Q: How does a small protein grip a helical surface where greasy side chains lie among charged and polar ones? The target is a putative U5 small nuclear ribonucleoprotein helicase from Spirurina, possibly just one domain of it.

Target sequence: MAHVCLEKVLWCLQATELGRIASHFYCTYETMQTYNQLLKATATEIDLFRIFSMSAEFKHIMVREEEKLELQKLAEHVPVPIKESLEESSAKVNVLLQAYISQLKLEGFALQSDMVFISQSAGRLFRALFEIVLWRGWAHLAQVCDFL

Starting minibinder: GGRKERRREKRRELKKMIKLAAMILNLEMLIMRNLQRNLDRRARRRNRNGGDDDDDDRRRPRRDIIEFDDDFEDWMKRMRDRAKRMERELDRMA

Computed backbone of the complex, before any changes:
Amino acid sequence: MAHVCLEKVLWCLQATELGRIASHFYCTYETMQTYNQLLKATATEIDLFRIFSMSAEFKHIMVREEEKLELQKLAEHVPVPIKESLEESSAKVNVLLQAYISQLKLEGFALQSDMVFISQSAGRLFRALFEIVLWRGWAHLAQVCDFL
Amino acid sequence: GGRKERRREKRRELKKMIKLAAMILNLEMLIMRNLQRNLDRRARRRNRNGGDDDDDDRRRPRRDIIEFDDDFEDWMKRMRDRAKRMERELDRMA
């Protein structure tokens, strides 16, 4: 008990905090684990859109055959490059969020329905990402203050 | 060891995290502006259409994001203040 490693304490606090954030913003713990594993301090906007698109909440969203041409056209007009193959469902989520932000017109009804679901979830998911970054910042600050 | 170098490395990492937090807030702001714009368009369409009441307007859409905050601008201010507090604590340790 007297020999608690700082790394073990921070790991336990991080796991508990991820659970709190997930509960507070109605996010799955799987999504929080994905964000925690992939989000680096050097993340760019490209990385943030990609990480968002991998949220477990969007696992039911799949690329339909009739949507492929429209998704290709949308990807040419979104402001941030799509690095994933447009055949992947995560690329569809990425394109649709960016189309929402850019106010691009969609033709497919099912595609519009998917975009609405994504846009309705986006606020709370980005808030969860923000909380992860703040928690990491405070953990680093604690390392500077308390154990040096 | 290099205690001062370890502190400088942690300070640099913290500065990156503050920057990342600001980037996330900017993306959230873009999303919220589009939501507000869409709500405003729906209100203008209802006014122009002269009150046709066969629509389900009485079952109002939930304000899912707004229910966590009193107002979007107040929420953004609180999030910026939280990030700024972290920056002030970093500066205090210099």
């Amino acid at each position: 008990m007297a020999h608690v490693c700082l790394e073990k304490v921070l790991w336990c606090l991080q796991a508990t905090e991820l659970g709190r954030i997930a509960s507070h913003f109605y996010c799955t713990y799987e999504t929080m684990q994905t964000y925690n594993q992939l989000l680096k301090a050097t993340a760019t906007e490209i990385d943030l859109f990609r990480i968002f698109s991998m949220s477990a909440e969007f696992k039911h969203i799949m690329v339909r055959e009739e949507e492929k041409l429209e998704l290709q056209k949308l990807a040419e007009h979104v402001p941030v490059p799509i690095k994933e193959s447009l055949e992947e469902s995560s690329a569809k989520v990425n394109v649709l969020l960016q189309a929402y932000i850019s106010q691009l017109k969609l033709e497919g009804f099912a595609l519009q329905s998917d975009m609405v679901f994504i846009s309705q979830s986006a606020g709370r998911l980005f808030r969860a990402l923000f909380e992860i970054v703040l928690w990491r910042g405070w953990a680093h600050l604690a390392q500077v203050c308390d154990f040096l | 060891g290099g205690r001062k170098e370890r502190r400088r490395e942690k300070r640099r990492e913290l500065k990156k995290m503050i920057k990342l937090a600001a980037m996330i807030l900017n993306l959230e702001m873009l999303i919220m502006r589009n939501l507000q714009r869409n709500l405003d368009r729906r209100a203008r369409r209802r006014n122009r259409n002269g009150g046709d009441d066969d629509d389900d307007d009485r079952r109002r859409p939930r304000r899912d994001i707004i229910e966590f905050d009193d107002d979007f601008e107040d929420w953004m201010k609180r999030m910026r203040d939280r990030a700024k507090r972290m920056e002030r604590e970093l500066d205090r340790m210099a």

A: It has to bury the greasy patches without stranding polar groups, here using two helices. Every structure, and every rise, fall or tie in binding, is a computational estimate rather than a measurement. Each mutant is compared with the parent, the best design so far.

Q: The binder's I24, in the first helix, rests on the target's L48, F126, L129 and F130. What happens to predicted binding with I24->L?

A: It likely stays put, so the parent stands. Leucine keeps those partners and reaches V133, suggesting that this hydrophobic pocket accepts either isomer.

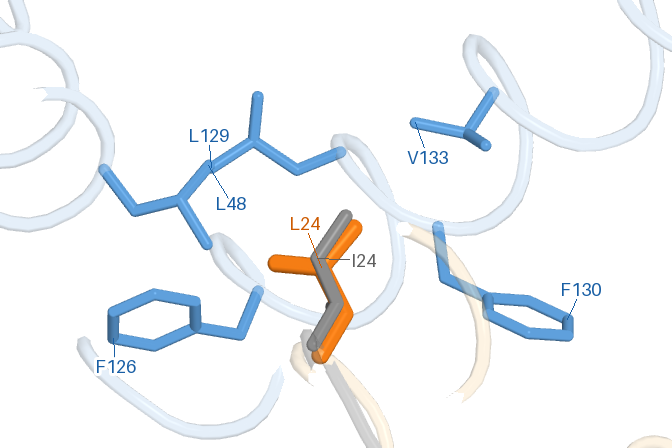
I24->L beside the target's L48, F126, L129, F130 and V133, with the old side chain gray, the new one orange and target residues blue. Only one of the repeated predictions is pictured each time, with dashes for its possible hydrogen bonds; only those that persist from model to model count as bonds in the text.

Q: In the same helix, E13 touches the target's H140, and M23 its T44, E45 and L48. Is predicted binding preserved, improved or reduced following E13->P + M23->D?

A: Preserved, and neither is kept. Both new residues only graze the target. Proline usually strains a helix and aspartate sheds methionine's packing, so the contacts do not explain this tolerance.

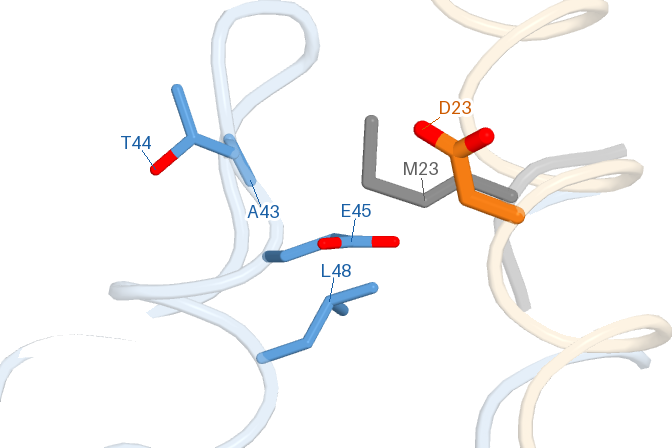
M23->D near the target's A43, T44, E45 and L48.

Q: The binder's L14 lies against the target's G137 and L141. Is the L14->Y mutant expected to bind worse than the parent?

A: Yes, worse in the model. Tyrosine keeps G137 but loses L141, and the binder's second helix gives up contacts with the target's L134, W138 and L141. The ring may be too bulky here.

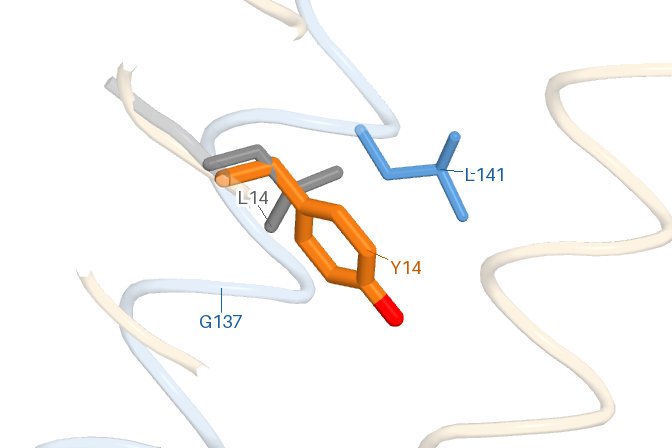
L14->Y with the target's G137 and L141.

Q: The binder's N34 hydrogen-bonds to the target's Q103 and to the backbone of its Y100 and I101. Is predicted binding lost with N34->L?

A: Yes, it declines. Leucine touches all of them, but can hydrogen-bond only through its backbone, to Y100. A wholly apolar side chain probably suits this polar edge poorly.

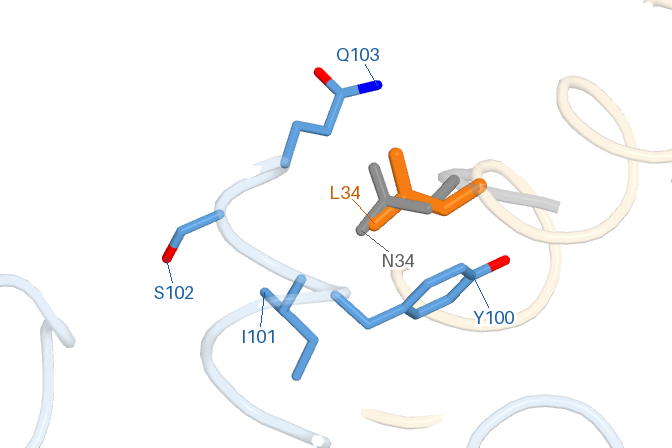
N34->L among the target's Y100, I101, S102 and Q103.

Q: Near the binder's N-terminus, R3 just brushes the target's L148. What does the model expect of R3->N?

A: Binding likely stays put, and the parent is unchanged. Asparagine finds no lasting partner, but there was apparently little to lose.

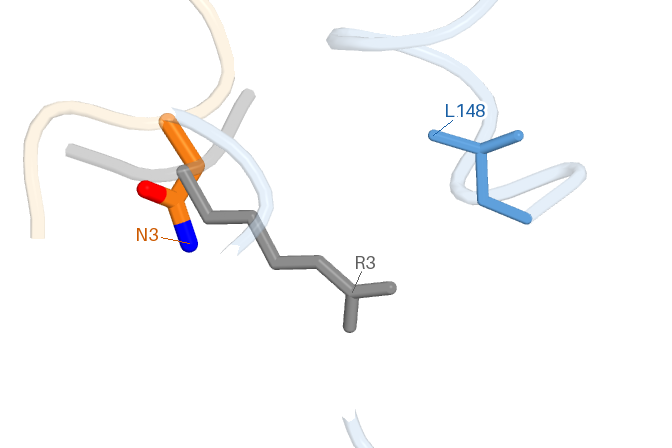
R3->N near the target's L148.

Q: The binder's A21, in the first helix, touches the target's F130. Does A21->M preserve, improve or reduce predicted binding?

A: It improves it, and this mutant becomes the parent. Methionine retains F130 and extends to V133 and L134. Its long, flexible side chain probably covers hydrophobic surface that alanine cannot reach.

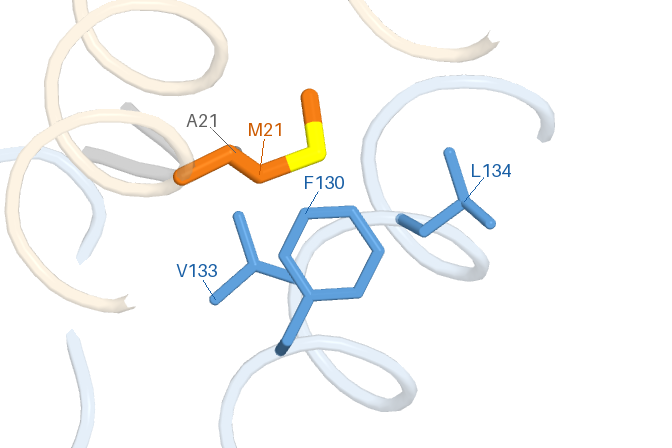
A21->M against the target's F130, V133 and L134.

Q: The backbone of the binder's L35 hydrogen-bonds to the target's Y100. Is the design a worse binder after L35->V?

A: No, it is predicted to bind about the same, so leucine stays. Valine keeps that bond and leans on Y100 as well. A backbone interaction plausibly depends little on the side chain.

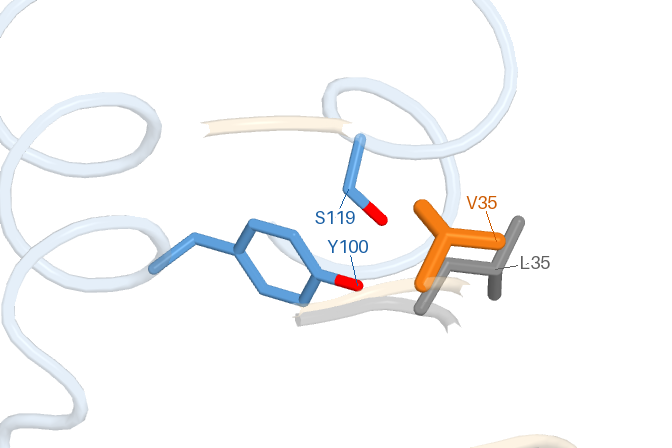
L35->V near the target's Y100 and S119.

Q: The binder's K16 meets the target's A41 and T42, while I31 nestles among its L97, I101, A122 and F126. Is binding lost with K16->T + I31->W?

A: Yes, predicted binding falls sharply. The binder shifts position, T16 hydrogen-bonds to the backbone of A41, and W31 merely skims the target's Y100 and Q120. Tryptophan may overfill isoleucine's pocket, though the substitutions cannot be judged separately.

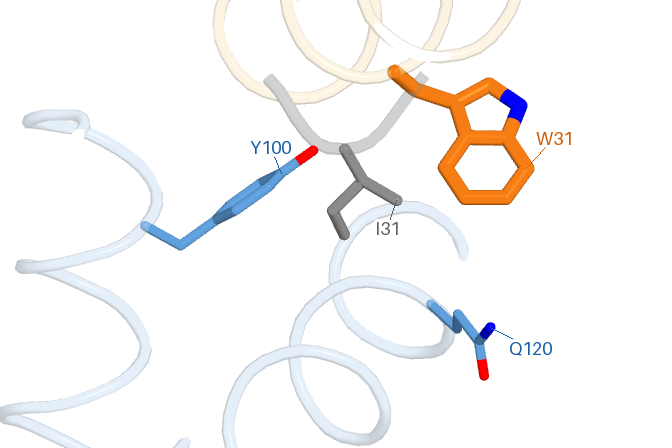
I31->W near the target's Y100 and Q120, with the old binder laid onto the new pose.

Q: The binder's I24 occupies its pocket, and L27 contacts the target's L48, F49 and F126. What happens to modelled binding with I24->V + L27->M?

A: It likely holds steady, and the parent remains. Both residues keep their predecessors' partners, so this patch seems to allow modest changes in hydrophobic shape.

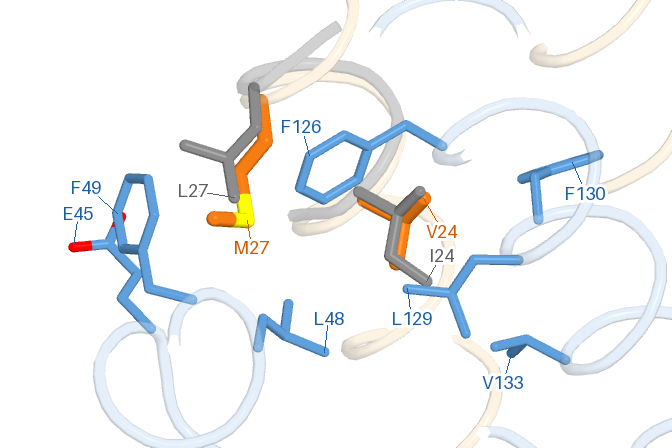
I24->V + L27->M with the target's L48, F49, F126, L129 and F130.

Q: Take I24 again, along with the second helix's M86, which lies on the target's L134, G137 and W138. Is predicted binding preserved, improved or reduced following I24->P + M86->D?

A: Greatly reduced. No reliable bound arrangement emerges, so new contacts cannot be read. Proline could distort the helix at the heart of the interface, and aspartate could put charge against greasy surface. Either or both may be responsible.

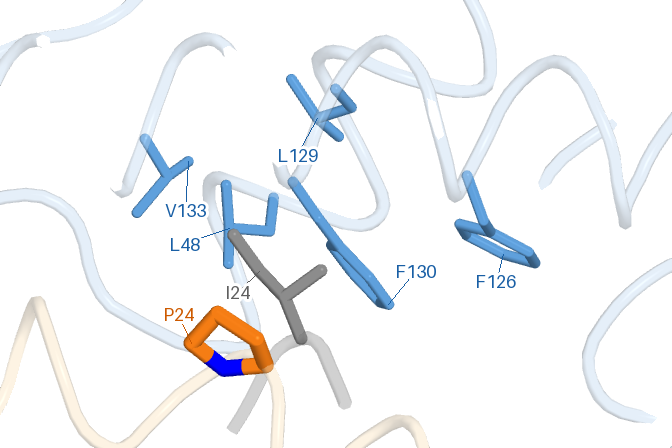
I24->P with the target's L48, F126, L129, F130 and V133.

Q: In this parent, L14 touches the target's G137, H140 and L141, and the second helix's E89 touches its W138 and L141. Does L14->F + E89->Y make a worse binder?

A: Yes, it is expected to bind worse. F14 keeps leucine's partners, but Y89 and the binder's R85 both lose W138. Crowding by the rings is plausible and echoes L14->Y, although neither substitution is isolated.

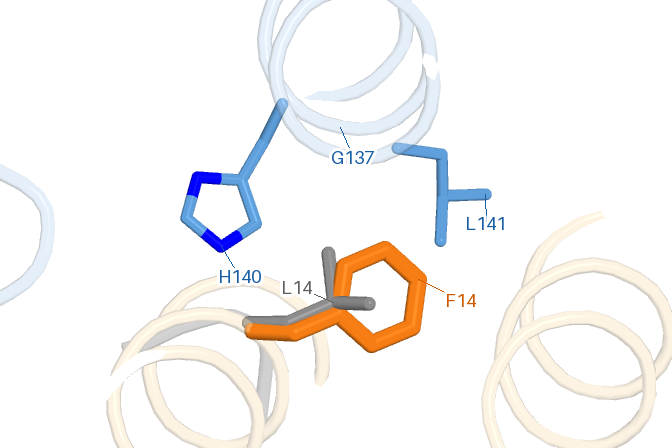
L14->F beside the target's G137, H140 and L141.

Q: The binder's L35 has its backbone bond to the target's Y100, and F72 grazes the target's R127. Is predicted binding lost with L35->Y + F72->M?

A: No, it is preserved, and the parent carries on. Y35 maintains the bond, while M72 has no stable target contact. Neither side chain appears to bear much load.

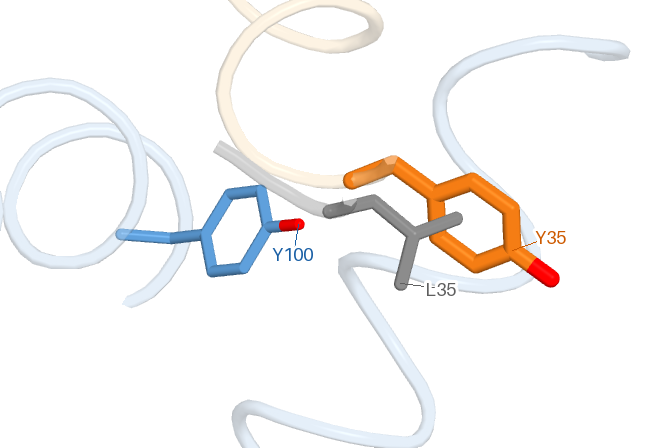
L35->Y next to the target's Y100.

Q: The binder's I24 still sits between the target's L48, F126, L129 and F130, and N34 still bonds to its Y100, I101 and Q103. What happens with I24->L + N34->Q?

A: Binding likely goes up, making this the new parent. L24 keeps the same neighbors, and Q34 lies against Y100 and Q103 without asparagine's hydrogen bonds. Elsewhere, the binder's W75 gains a hydrogen bond to the target's E131, while its R82 loses a salt bridge there. I24->L alone was neutral in an earlier parent, which hints at glutamine or the combination, but the contacts give no clear explanation.

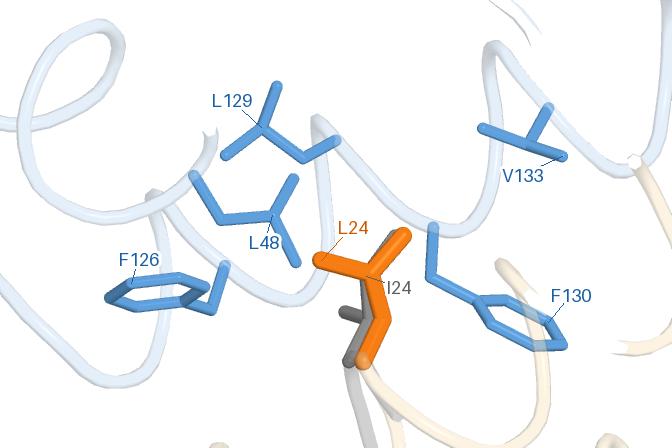
I24->L within the target's L48, F126, L129, F130 and V133.

Q: The binder's E28 touches the target's G123 and forms a salt bridge with its R127. Does E28->R preserve, improve or reduce predicted binding?

A: It reduces it. Arginine hydrogen-bonds to the backbone of G123 but brings positive charge close to R127. Trading attraction for repulsion is the likely cost.

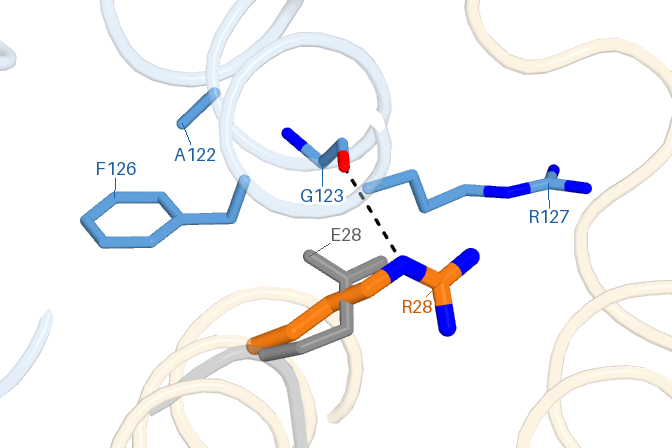
E28->R facing the target's A122, G123, F126 and R127.

Q: The binder's L25 rests on the target's F130, and F72 now rests on its R127. Is L25->Y + F72->V expected to bind worse than the parent?

A: No, about the same, and neither is adopted. Both contacts fade to a light touch, suggesting that these positions are peripheral.

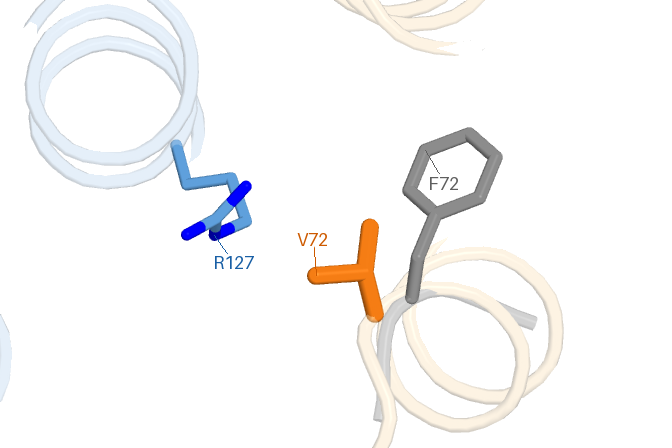
F72->V near the target's R127.

Q: In the second helix, R82 touches the target's L134, and M86 its G137 and W138. Is predicted binding lost with R82->A + M86->Q?

A: No, it is gained, and both pass into the parent. A82 still touches L134. Q86 keeps methionine's partners, adds L141 and hydrogen-bonds to the backbone of L134. An uncharged amide may suit this spot by both packing and bonding, though removing the arginine could also contribute.

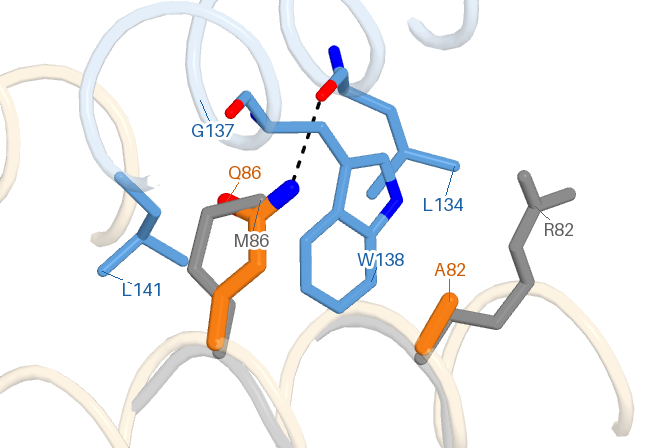
R82->A + M86->Q along the target's L134, G137, W138 and L141.

Q: The binder's K4 has no lasting target contact, and A83 only brushes the target's L134. What happens to predicted binding with K4->R + A83->I?

A: It likely stays put, so the parent is retained. R4 also lacks a partner, while I83 reaches the target's F130. Small losses elsewhere may offset that extra packing.

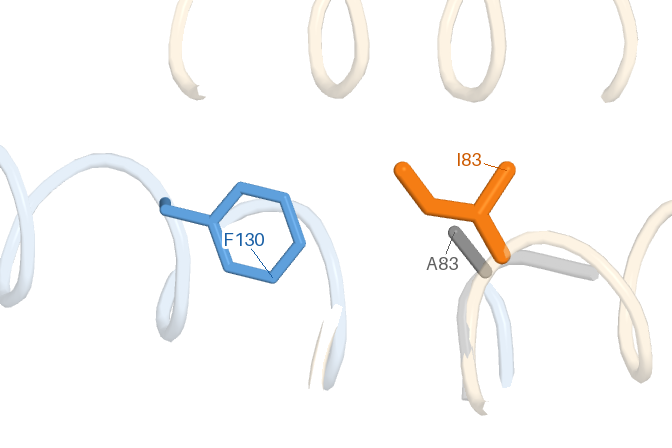
A83->I beside the target's F130.

Q: The binder's E28 pairs with the target's R127, and L30 lightly touches its I101. Is predicted binding preserved, improved or reduced following E28->R + L30->W?

A: Heavily reduced. R28 lies on the target's F126, again close to the like charge of R127, and W30 meets its P79 and I101. Repulsion probably contributes, and tryptophan may add to the damage, but it is never seen alone.

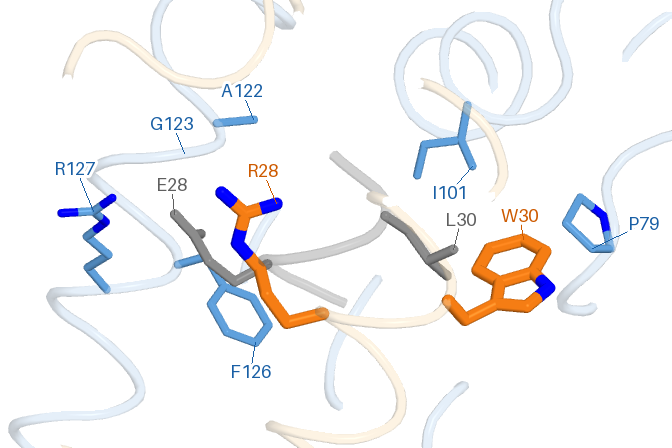
E28->R + L30->W among the target's P79, I101, A122, G123, F126 and R127.

Q: Which design comes out best overall?

A: The one carrying A21->M + I24->L + N34->Q + R82->A + M86->Q. It is predicted to bind far better than the starting design, with a confidently modelled interface.

Its sequence: GGRKERRREKRRELKKMIKLMAMLLNLEMLIMRQLQRNLDRRARRRNRNGGDDDDDDRRRPRRDIIEFDDDFEDWMKRMRDAAKRQERELDRMA

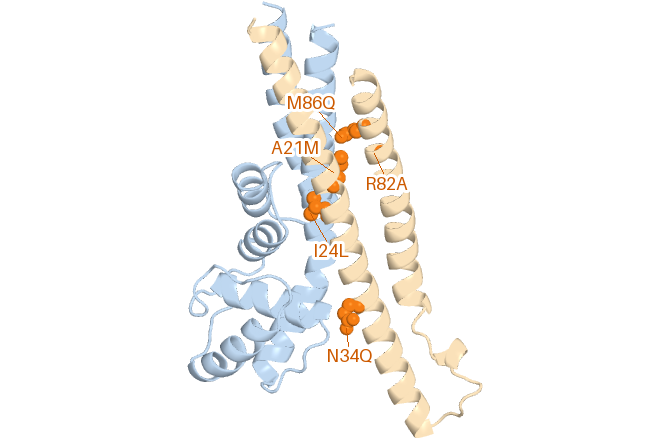
The whole final complex, with the target pale blue, the binder pale orange and side chains that differ from the start as orange spheres.

Q: What does this target want from a binder?

A: The predictions favor a hydrophobic stripe along the binder's first helix. That means methionine at 21 against the target's F130, V133 and L134, and medium-sized apolar residues at 24, 27 and 31 over its L48, F49, I101 and F126. Leucine suits position 14, beside the target's G137 and L141.

Around that stripe, they favor glutamate at binder position 28 opposite the target's R127, and an amide at 34 by its Y100 and Q103. Glutamine at 34 appears in the best design together with leucine at 24, as does glutamine at 86 together with alanine at 82. Binder positions 3, 25, 35 and 72 look permissive.

The predictions argue against positive charge at 28, leucine at 34 and aromatic bulk at 14. Tryptophan at 30 or 31, tyrosine at 89, proline at 24 and aspartate at 86 also warrant caution, although each appears only alongside another substitution.